Side-chain edits in a minibinder against a cyclovirus Rep endonuclease domain

A lone tryptophan, carried on a strand beside a helical surface of leucines and charged residues, marks this binding site. The target is the endonuclease domain of the replication-associated protein (Rep) of Human associated cyclovirus 1, a CRESS-DNA virus, and its partner is a helical minibinder of 87 residues. Every structure and every effect on binding described here is computed rather than measured.

Target sequence: NSTVRRFCFTWNNYTELNYALCQEFIKKYCKYGIVGKELAPTTNTPHLQGFCNLQKPMRFSTIKKRLDNGIHIEKSMGSDTQNQTYCSKSGEFFEAGDP

Starting binder: NNLQNLVNLLELIRSSPDTERVAGLSAEAYEHADKGDIKEAIRVTKKAIRALRKLIKRVSKREREYKRLLRIALKELEKIKKELEAQ

Here is the predicted structure of the unmutated complex.
């Protein structure tokens, strides 16, 4: 169970509580983070698209525990700015910290 | 289950005896639901709802964001209660 400092995540069929949880997680644990509300292009499935640059590395299992066991998480390969652009594309999003 | 997500949110937004009580009741409800003890999960969820409603009434309206987050949690608890009752 590896650790990661910078990761992207997707949370399908989110509730308003899930969105609020992501916002509070970002405020507490991230140097920079962003989470946007999106619709999948073909299915119209609502999902959260997020990116976190953590203050301290965290295990994947810990991230899932603190957010949700069902989220999809990947190590981020892009810059904070690239992820900012990607996660804000819908226009409805929350971000905190400095890219 | 969204009860665990709710516990996680409550623990992040403010550390106080009141939020700890709501989070504790929500965690207890989760344990009962996870074990299949649906009647107990409903009973404890109702207790969590009552405690959270009392907390919301005591929070100053000037603490707008905190009150907003508590109302999101309350809406989710009420939804969870309905889902448990439907089983």
């Amino acid at each position: 169970n590896s650790t990661v400092r910078r990761f992207c995540f997707t949370w399908n069929n989110y509730t308003e509580l899930n969105y609020a949880l992501c916002q509070e997680f970002i405020k507490k644990y991230c140097k920079y983070g962003i989470v946007g509300k999106e619709l999948a292009p073909t299915t119209n499935t609502p999902h959260l698209q997020g990116f976190c640059n953590l203050q301290k590395p965290m295990r994947f299992s810990t991230i899932k525990k603190r957010l949700d066991n069902g989220i999809h998480i990947e190590k981020s390969m892009g810059s904070d700015t690239q992820n900012q652009t990607y996660c804000s594309k819908s226009g409805e999003f929350f971000e905190a910290g400095d890219p | 289950n969204n009860l665990q997500n709710l516990v996680n949110l409550l623990e992040l937004i403010r550390s106080s005896p009141d939020t700890e009580r709501v989070a504790g009741l929500s965690a207890e409800a989760y344990e009962h639901a996870d074990k299949g003890d649906i009647k107990e999960a409903i009973r404890v969820t109702k207790k969590a709802i009552r405690a959270l409603r009392k907390l919301i009434k005591r929070v100053s309206k000037r603490e707008r964001e905190y009150k907003r987050l508590l109302r999101i949690a309350l809406k989710e608890l009420e939804k969870i209660k309905k889902e448990l009752e439907a089983q």

In the starting model, binder helix 1 lays Leu6, Leu9, Leu12 and Ile13 along the target surface around Leu17, Leu21 and Glu24, while its Asn5 and Asn8 supply hydrogen bonds. Binder helix 4 adds Leu69, Ile72 and Glu76, and places Glu65 near the like charge of target Glu24. Each mutant is made from the best design so far, called the baseline, and compared with it.

1. Asn5His with Lys79Gln: probably a far worse binder. Binder Asn5 rests against target Trp11 and hydrogen-bonds to Asn18, Asp68 and the backbone of Leu67. Histidine keeps most of this but loses the backbone bond, and binder Leu12 leaves target Lys28. In helix 4, Lys79 only grazes target Thr15, and glutamine finds no lasting partner. The ring may fit this polar niche poorly, although the two edits are not separated. Neither is kept.

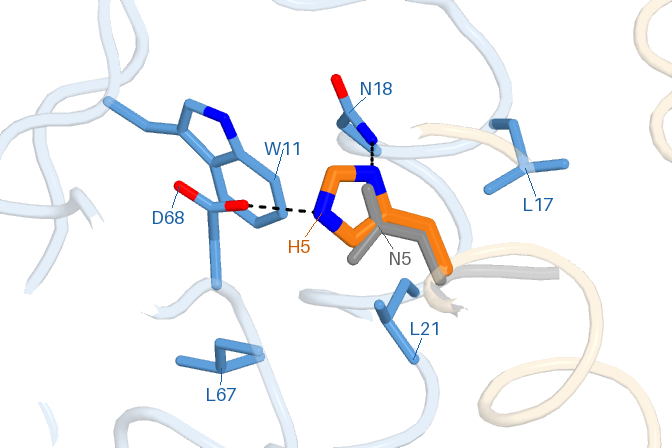
Asn5His near target Trp11, Asn18, Leu67 and Asp68, with the old side chain in gray, the new one in orange and target residues in blue. Throughout, dashed lines are the polar contacts of just the one model drawn; the text counts only contacts that most of the models share.

2. Owing to Asn5Leu, the predicted complex weakens greatly. The binder no longer takes up a reliable position, so there are no new contacts to interpret. A leucine side chain cannot form the amide's bonds to target Asn18, Asp68 and Leu67, and it plausibly pushes nonpolar bulk against these polar groups. The starting design remains the baseline.

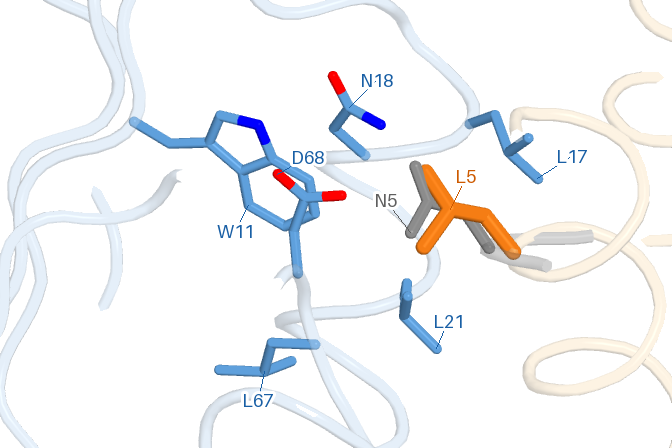
Asn5Leu, shown with target Trp11, Asn18, Leu67 and Asp68.

3. The combination of Asn2Gln, Asn8Met, Leu12Glu and Leu69Arg is a large loss for predicted binding, and the docking becomes uncertain. In the baseline, binder Asn8 hydrogen-bonds to the backbone of target Lys65 and Arg66, a role methionine cannot fill. Binder Leu12 lies against target Glu24, Lys28 and Tyr29, where a glutamate would meet another acid. Binder Leu69 also touches target Glu24, while Asn2 only brushes target Thr15. The edits at 8 and 12 are reasonable suspects, but neither is isolated, and the set is dropped.

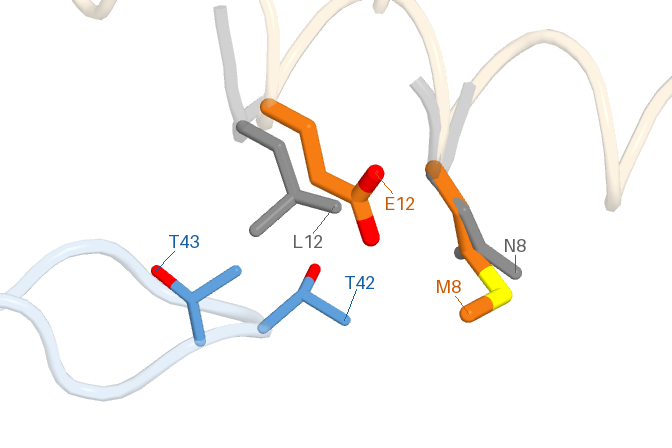
Leu12Glu and Asn8Met with target Thr42 and Thr43, the old binder superimposed on the new pose.

4. Leu55Tyr plus Glu83Gln versus the baseline: slightly stronger in the prediction. Neither position, in binder helices 3 and 4 respectively, holds a contact with the target before or after. Binder Leu12 does pick up target Phe25, but the contacts do not show how these edits bring that about. Both are carried forward.

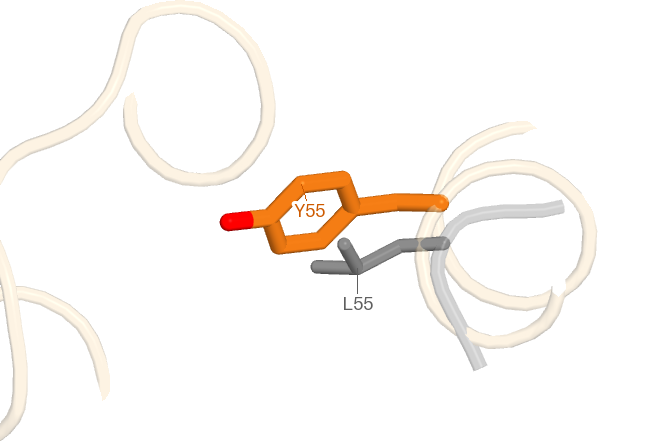
Leu55Tyr, with no target residue near enough to draw.

5. Incorporating Asn5Ser, Asn8Asp, Leu12His and Glu65Leu is expected to reduce affinity sharply. The model cannot place this binder with any certainty. Replacing binder Glu65 removes a like charge near target Glu24, but both hydrogen-bonding asparagines change too, as does the leucine against target Phe25 and Tyr29. Aspartate lacks the amide donor of Asn8 and would be a poor partner for backbone carbonyls, which may account for part of the loss. The baseline stands.

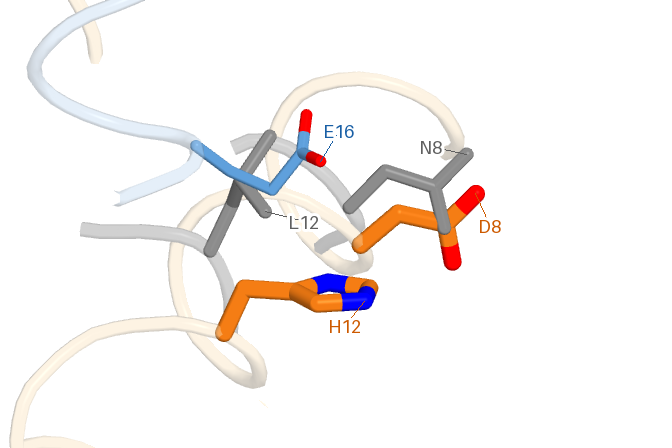
Leu12His and Asn8Asp with target Glu16, the old binder overlaid on the new pose.

6. Relative to the baseline, Asn5His with Glu76Val seems to strongly disfavor complex formation in the model. Histidine here retains all of the asparagine's hydrogen-bond partners and also presses against target Leu17, Leu21 and Asp68. Valine at 76 touches target Leu17, as the glutamate does. However, binder Leu6 comes off target Leu17, and binder Leu9 off target Ala20. The larger ring may be accommodated at the expense of packing along helix 1, though valine could share the blame. Both edits are left behind.

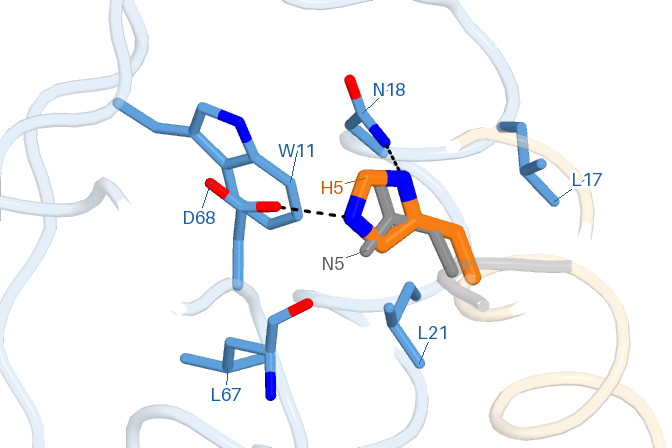
Asn5His among target Trp11, Leu17, Asn18, Leu21, Leu67 and Asp68.

7. Leu6Val, in helix 1: probably a better binder, according to the prediction. Both side chains contact target Leu17. With valine, binder Asn8 gains a hydrogen bond to the backbone of target Leu67, while binder Leu9 and Leu12 give up target Ala20 and Lys28 respectively. The shorter side chain perhaps lets the helix settle differently while still covering the target leucine. As the only edit, valine earns the credit, and it joins the baseline.

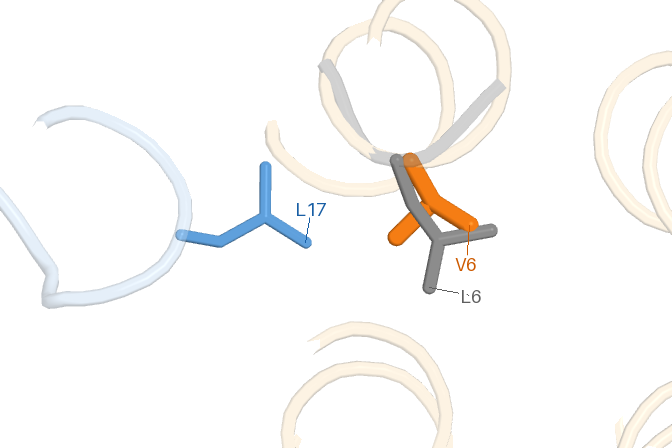
Leu6Val beside target Leu17.

8. Owing to Asn1Ser, Leu9Phe, Lys39Arg and Lys61Pro together, the modelled complex strengthens. Binder Leu9 lies on target Leu17, Leu21 and Glu24, and phenylalanine keeps these while also reaching Ala20. A broad ring suits such a largely nonpolar patch, so it is the likeliest contributor, though it is not tested alone. Binder residue 1 only skims target Asp68 in either form, and positions 39 and 61 stay out of the interface. Binder Asn8 loses its bond to target Leu67, and binder Ile72 leaves target Glu16. All four edits are carried forward.

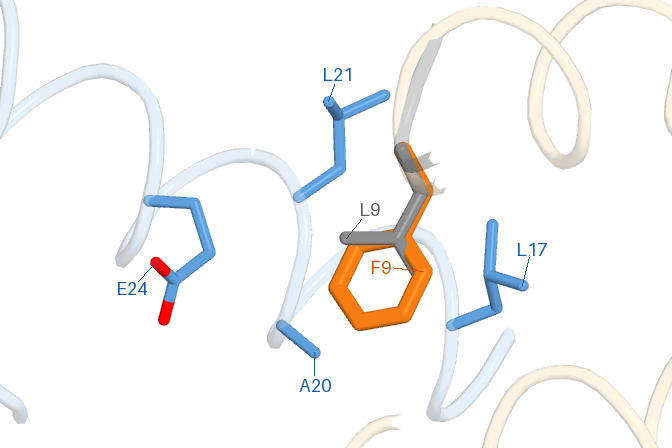
Leu9Phe with target Leu17, Ala20, Leu21 and Glu24.

9. The set Ser26Val, Glu31Asp, Glu40Gly and Gln83Leu is computed to be about neutral for binding. These positions lie in binder helices 2, 3 and 4, and none engages the target consistently with either side chain, which fits the result. Binder Phe9 loses contact with target Glu24 at no evident cost. The baseline is unchanged.

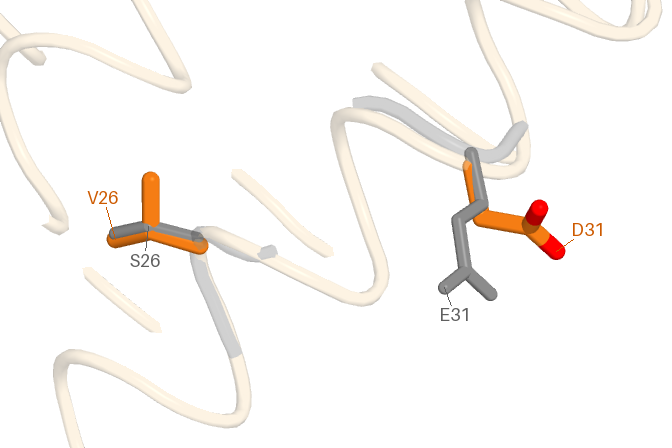
Ser26Val and Glu31Asp, with no target residue within drawing range.

10. Asn2Pro versus the baseline: roughly equivalent in predicted binding. Neither residue has a persistent target contact, and proline is often tolerated in the first turn of a helix. New hydrogen bonds join the backbone of binder Ser1 to target Asp68 and binder Glu76 to target Thr15, while binder Leu12 leaves target Phe25 and Tyr29. These shifts may offset one another, and the edit is not adopted.

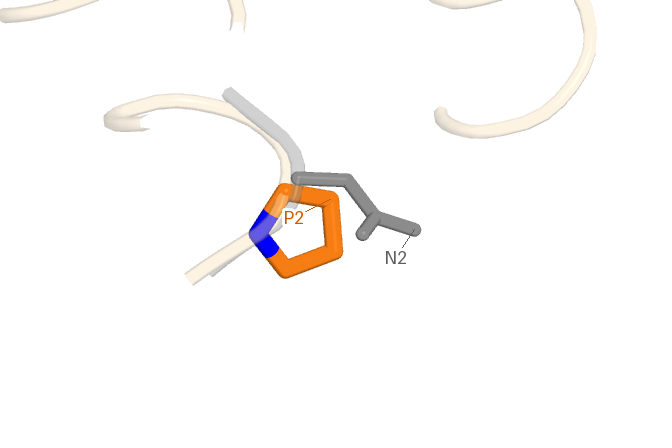
Asn2Pro, with no target residue close enough to appear.

11. Incorporating Asn2Ala, Arg14Phe, Ile42Val and Arg58Lys is predicted to leave affinity much as it is. None of these residues, old or new, stays in touch with the target. Elsewhere, target Glu16 gains packing from binder Ile72 and a salt bridge from binder Lys75, while binder Phe9 leaves target Glu24. A surface salt bridge competes with water and may add little. The edits are set aside.

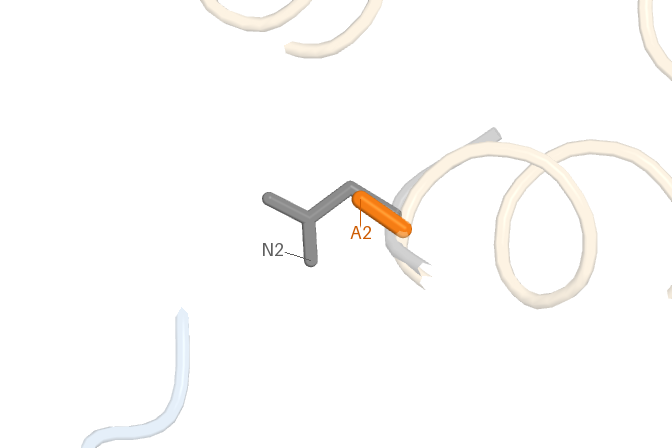
Asn2Ala, with no target residue near enough to show.

12. Relative to the baseline, Asn8Glu with Ala73Met seems to disfavor the predicted complex heavily, and no dependable binding mode emerges. Binder Asn8 normally sits against target Leu21 and Arg66 and bonds to the backbone of Lys65 and Arg66. Glutamate is longer, charged and unable to donate such bonds. Methionine could also crowd target Leu17, which binder Ala73 only just reaches from helix 4. Either edit could be responsible, and neither is retained.

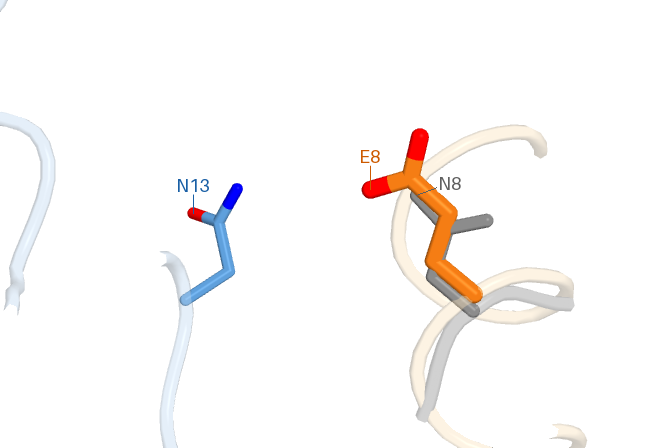
Asn8Glu with target Asn13, the old binder superimposed on the new pose.

13. Asn8Ser with Glu76Tyr: probably a much worse binder, going by the model. Serine still reaches target Leu21 and the Lys65 backbone, but loses both the packing and the hydrogen bond at Arg66. Tyrosine keeps the glutamate's contacts with target Thr15 and Leu17, adding packing and a backbone bond at Glu16. Helix 4 gains elsewhere too, as binder Glu65 pairs with target Lys27 and binder Leu69 meets target Glu24. In helix 1, however, Asn5 trades target Trp11 for Leu17, and binder Val6 loses its hold on that leucine. Extra helix 4 contacts apparently do not make up for a disturbed helix 1, whichever edit causes it. The baseline stays.

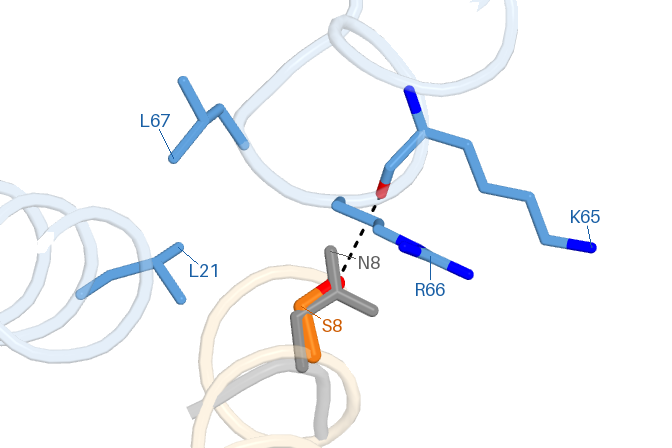
Asn8Ser with target Leu21, Lys65, Arg66 and Leu67.

14. With Asn5Ala, the predicted complex holds about as well as before. Alanine gives up the asparagine's hydrogen bonds and its contact with target Trp11, making only glancing contact with Leu17, Asn18 and Leu21. Binder Asn2 now bonds to target Thr15 and Asn18, and binder Glu76 to Thr15, which may compensate, although binder Leu12 leaves target Phe25 and Tyr29. The Asn5 bonds are thus dispensable in this background, suggesting that bulk or shape is the difficulty with histidine and leucine in the earlier baselines. Asparagine is retained.

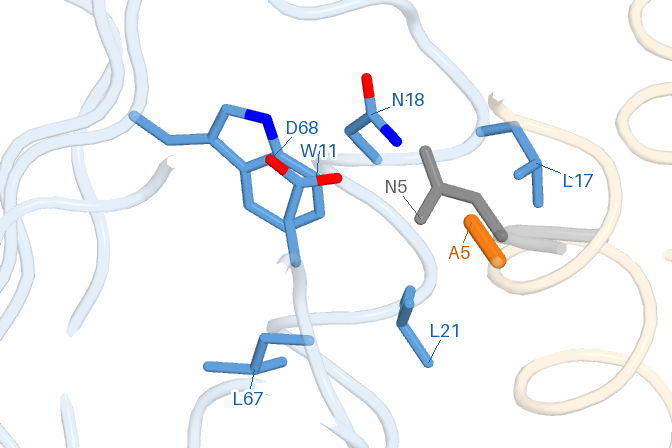
Asn5Ala with target Trp11, Leu17, Asn18, Leu21 and Asp68.

The best design overall is mutant 8, which carries Asn1Ser, Leu6Val, Leu9Phe, Lys39Arg, Leu55Tyr, Lys61Pro and Glu83Gln. It is predicted to bind far better than the start, and its interface is modelled with confidence.

Final binder: SNLQNVVNFLELIRSSPDTERVAGLSAEAYEHADKGDIREAIRVTKKAIRALRKYIKRVSPREREYKRLLRIALKELEKIKKQLEAQ

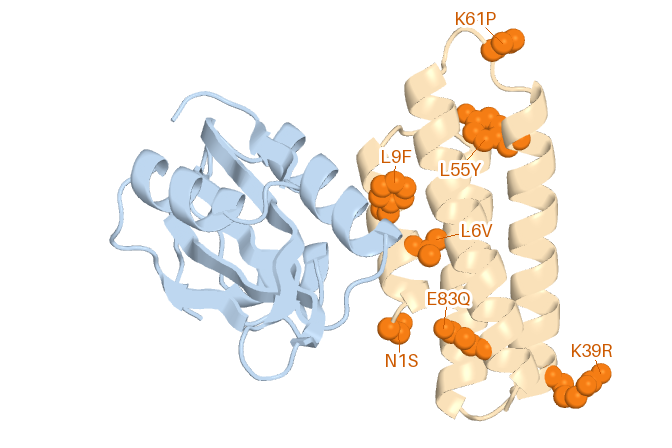
The whole final complex, with the target in pale blue, the binder in pale orange and the side chains that differ from the start as orange spheres.

The predictions favor an interface carried by binder helix 1, with nonpolar side chains along the target surface from Leu17 to Tyr29. Position 6 does better with a compact valine than with leucine against target Leu17. The best design has phenylalanine at 9 across target Leu17, Ala20, Leu21 and Glu24, leucine at 12 beside target Phe25 and Tyr29, and isoleucine at 13 on target Glu24. From helix 4, binder Ile72 and Glu76 help enclose target Leu17.

For the polar contacts, the predictions favor asparagine at binder position 8, where a neutral amide reaches the backbone of target Lys65 and Arg66. Every mutant replacing it fares far worse, though each carries other edits. Position 5 accepts asparagine or alanine, while histidine and leucine are best avoided. Glutamate or histidine at 12 is also suspect, on the weaker evidence of combined edits. Changes away from the interface generally seem to matter little, and added contacts are a poor guide to predicted binding when they come with lost packing along helix 1.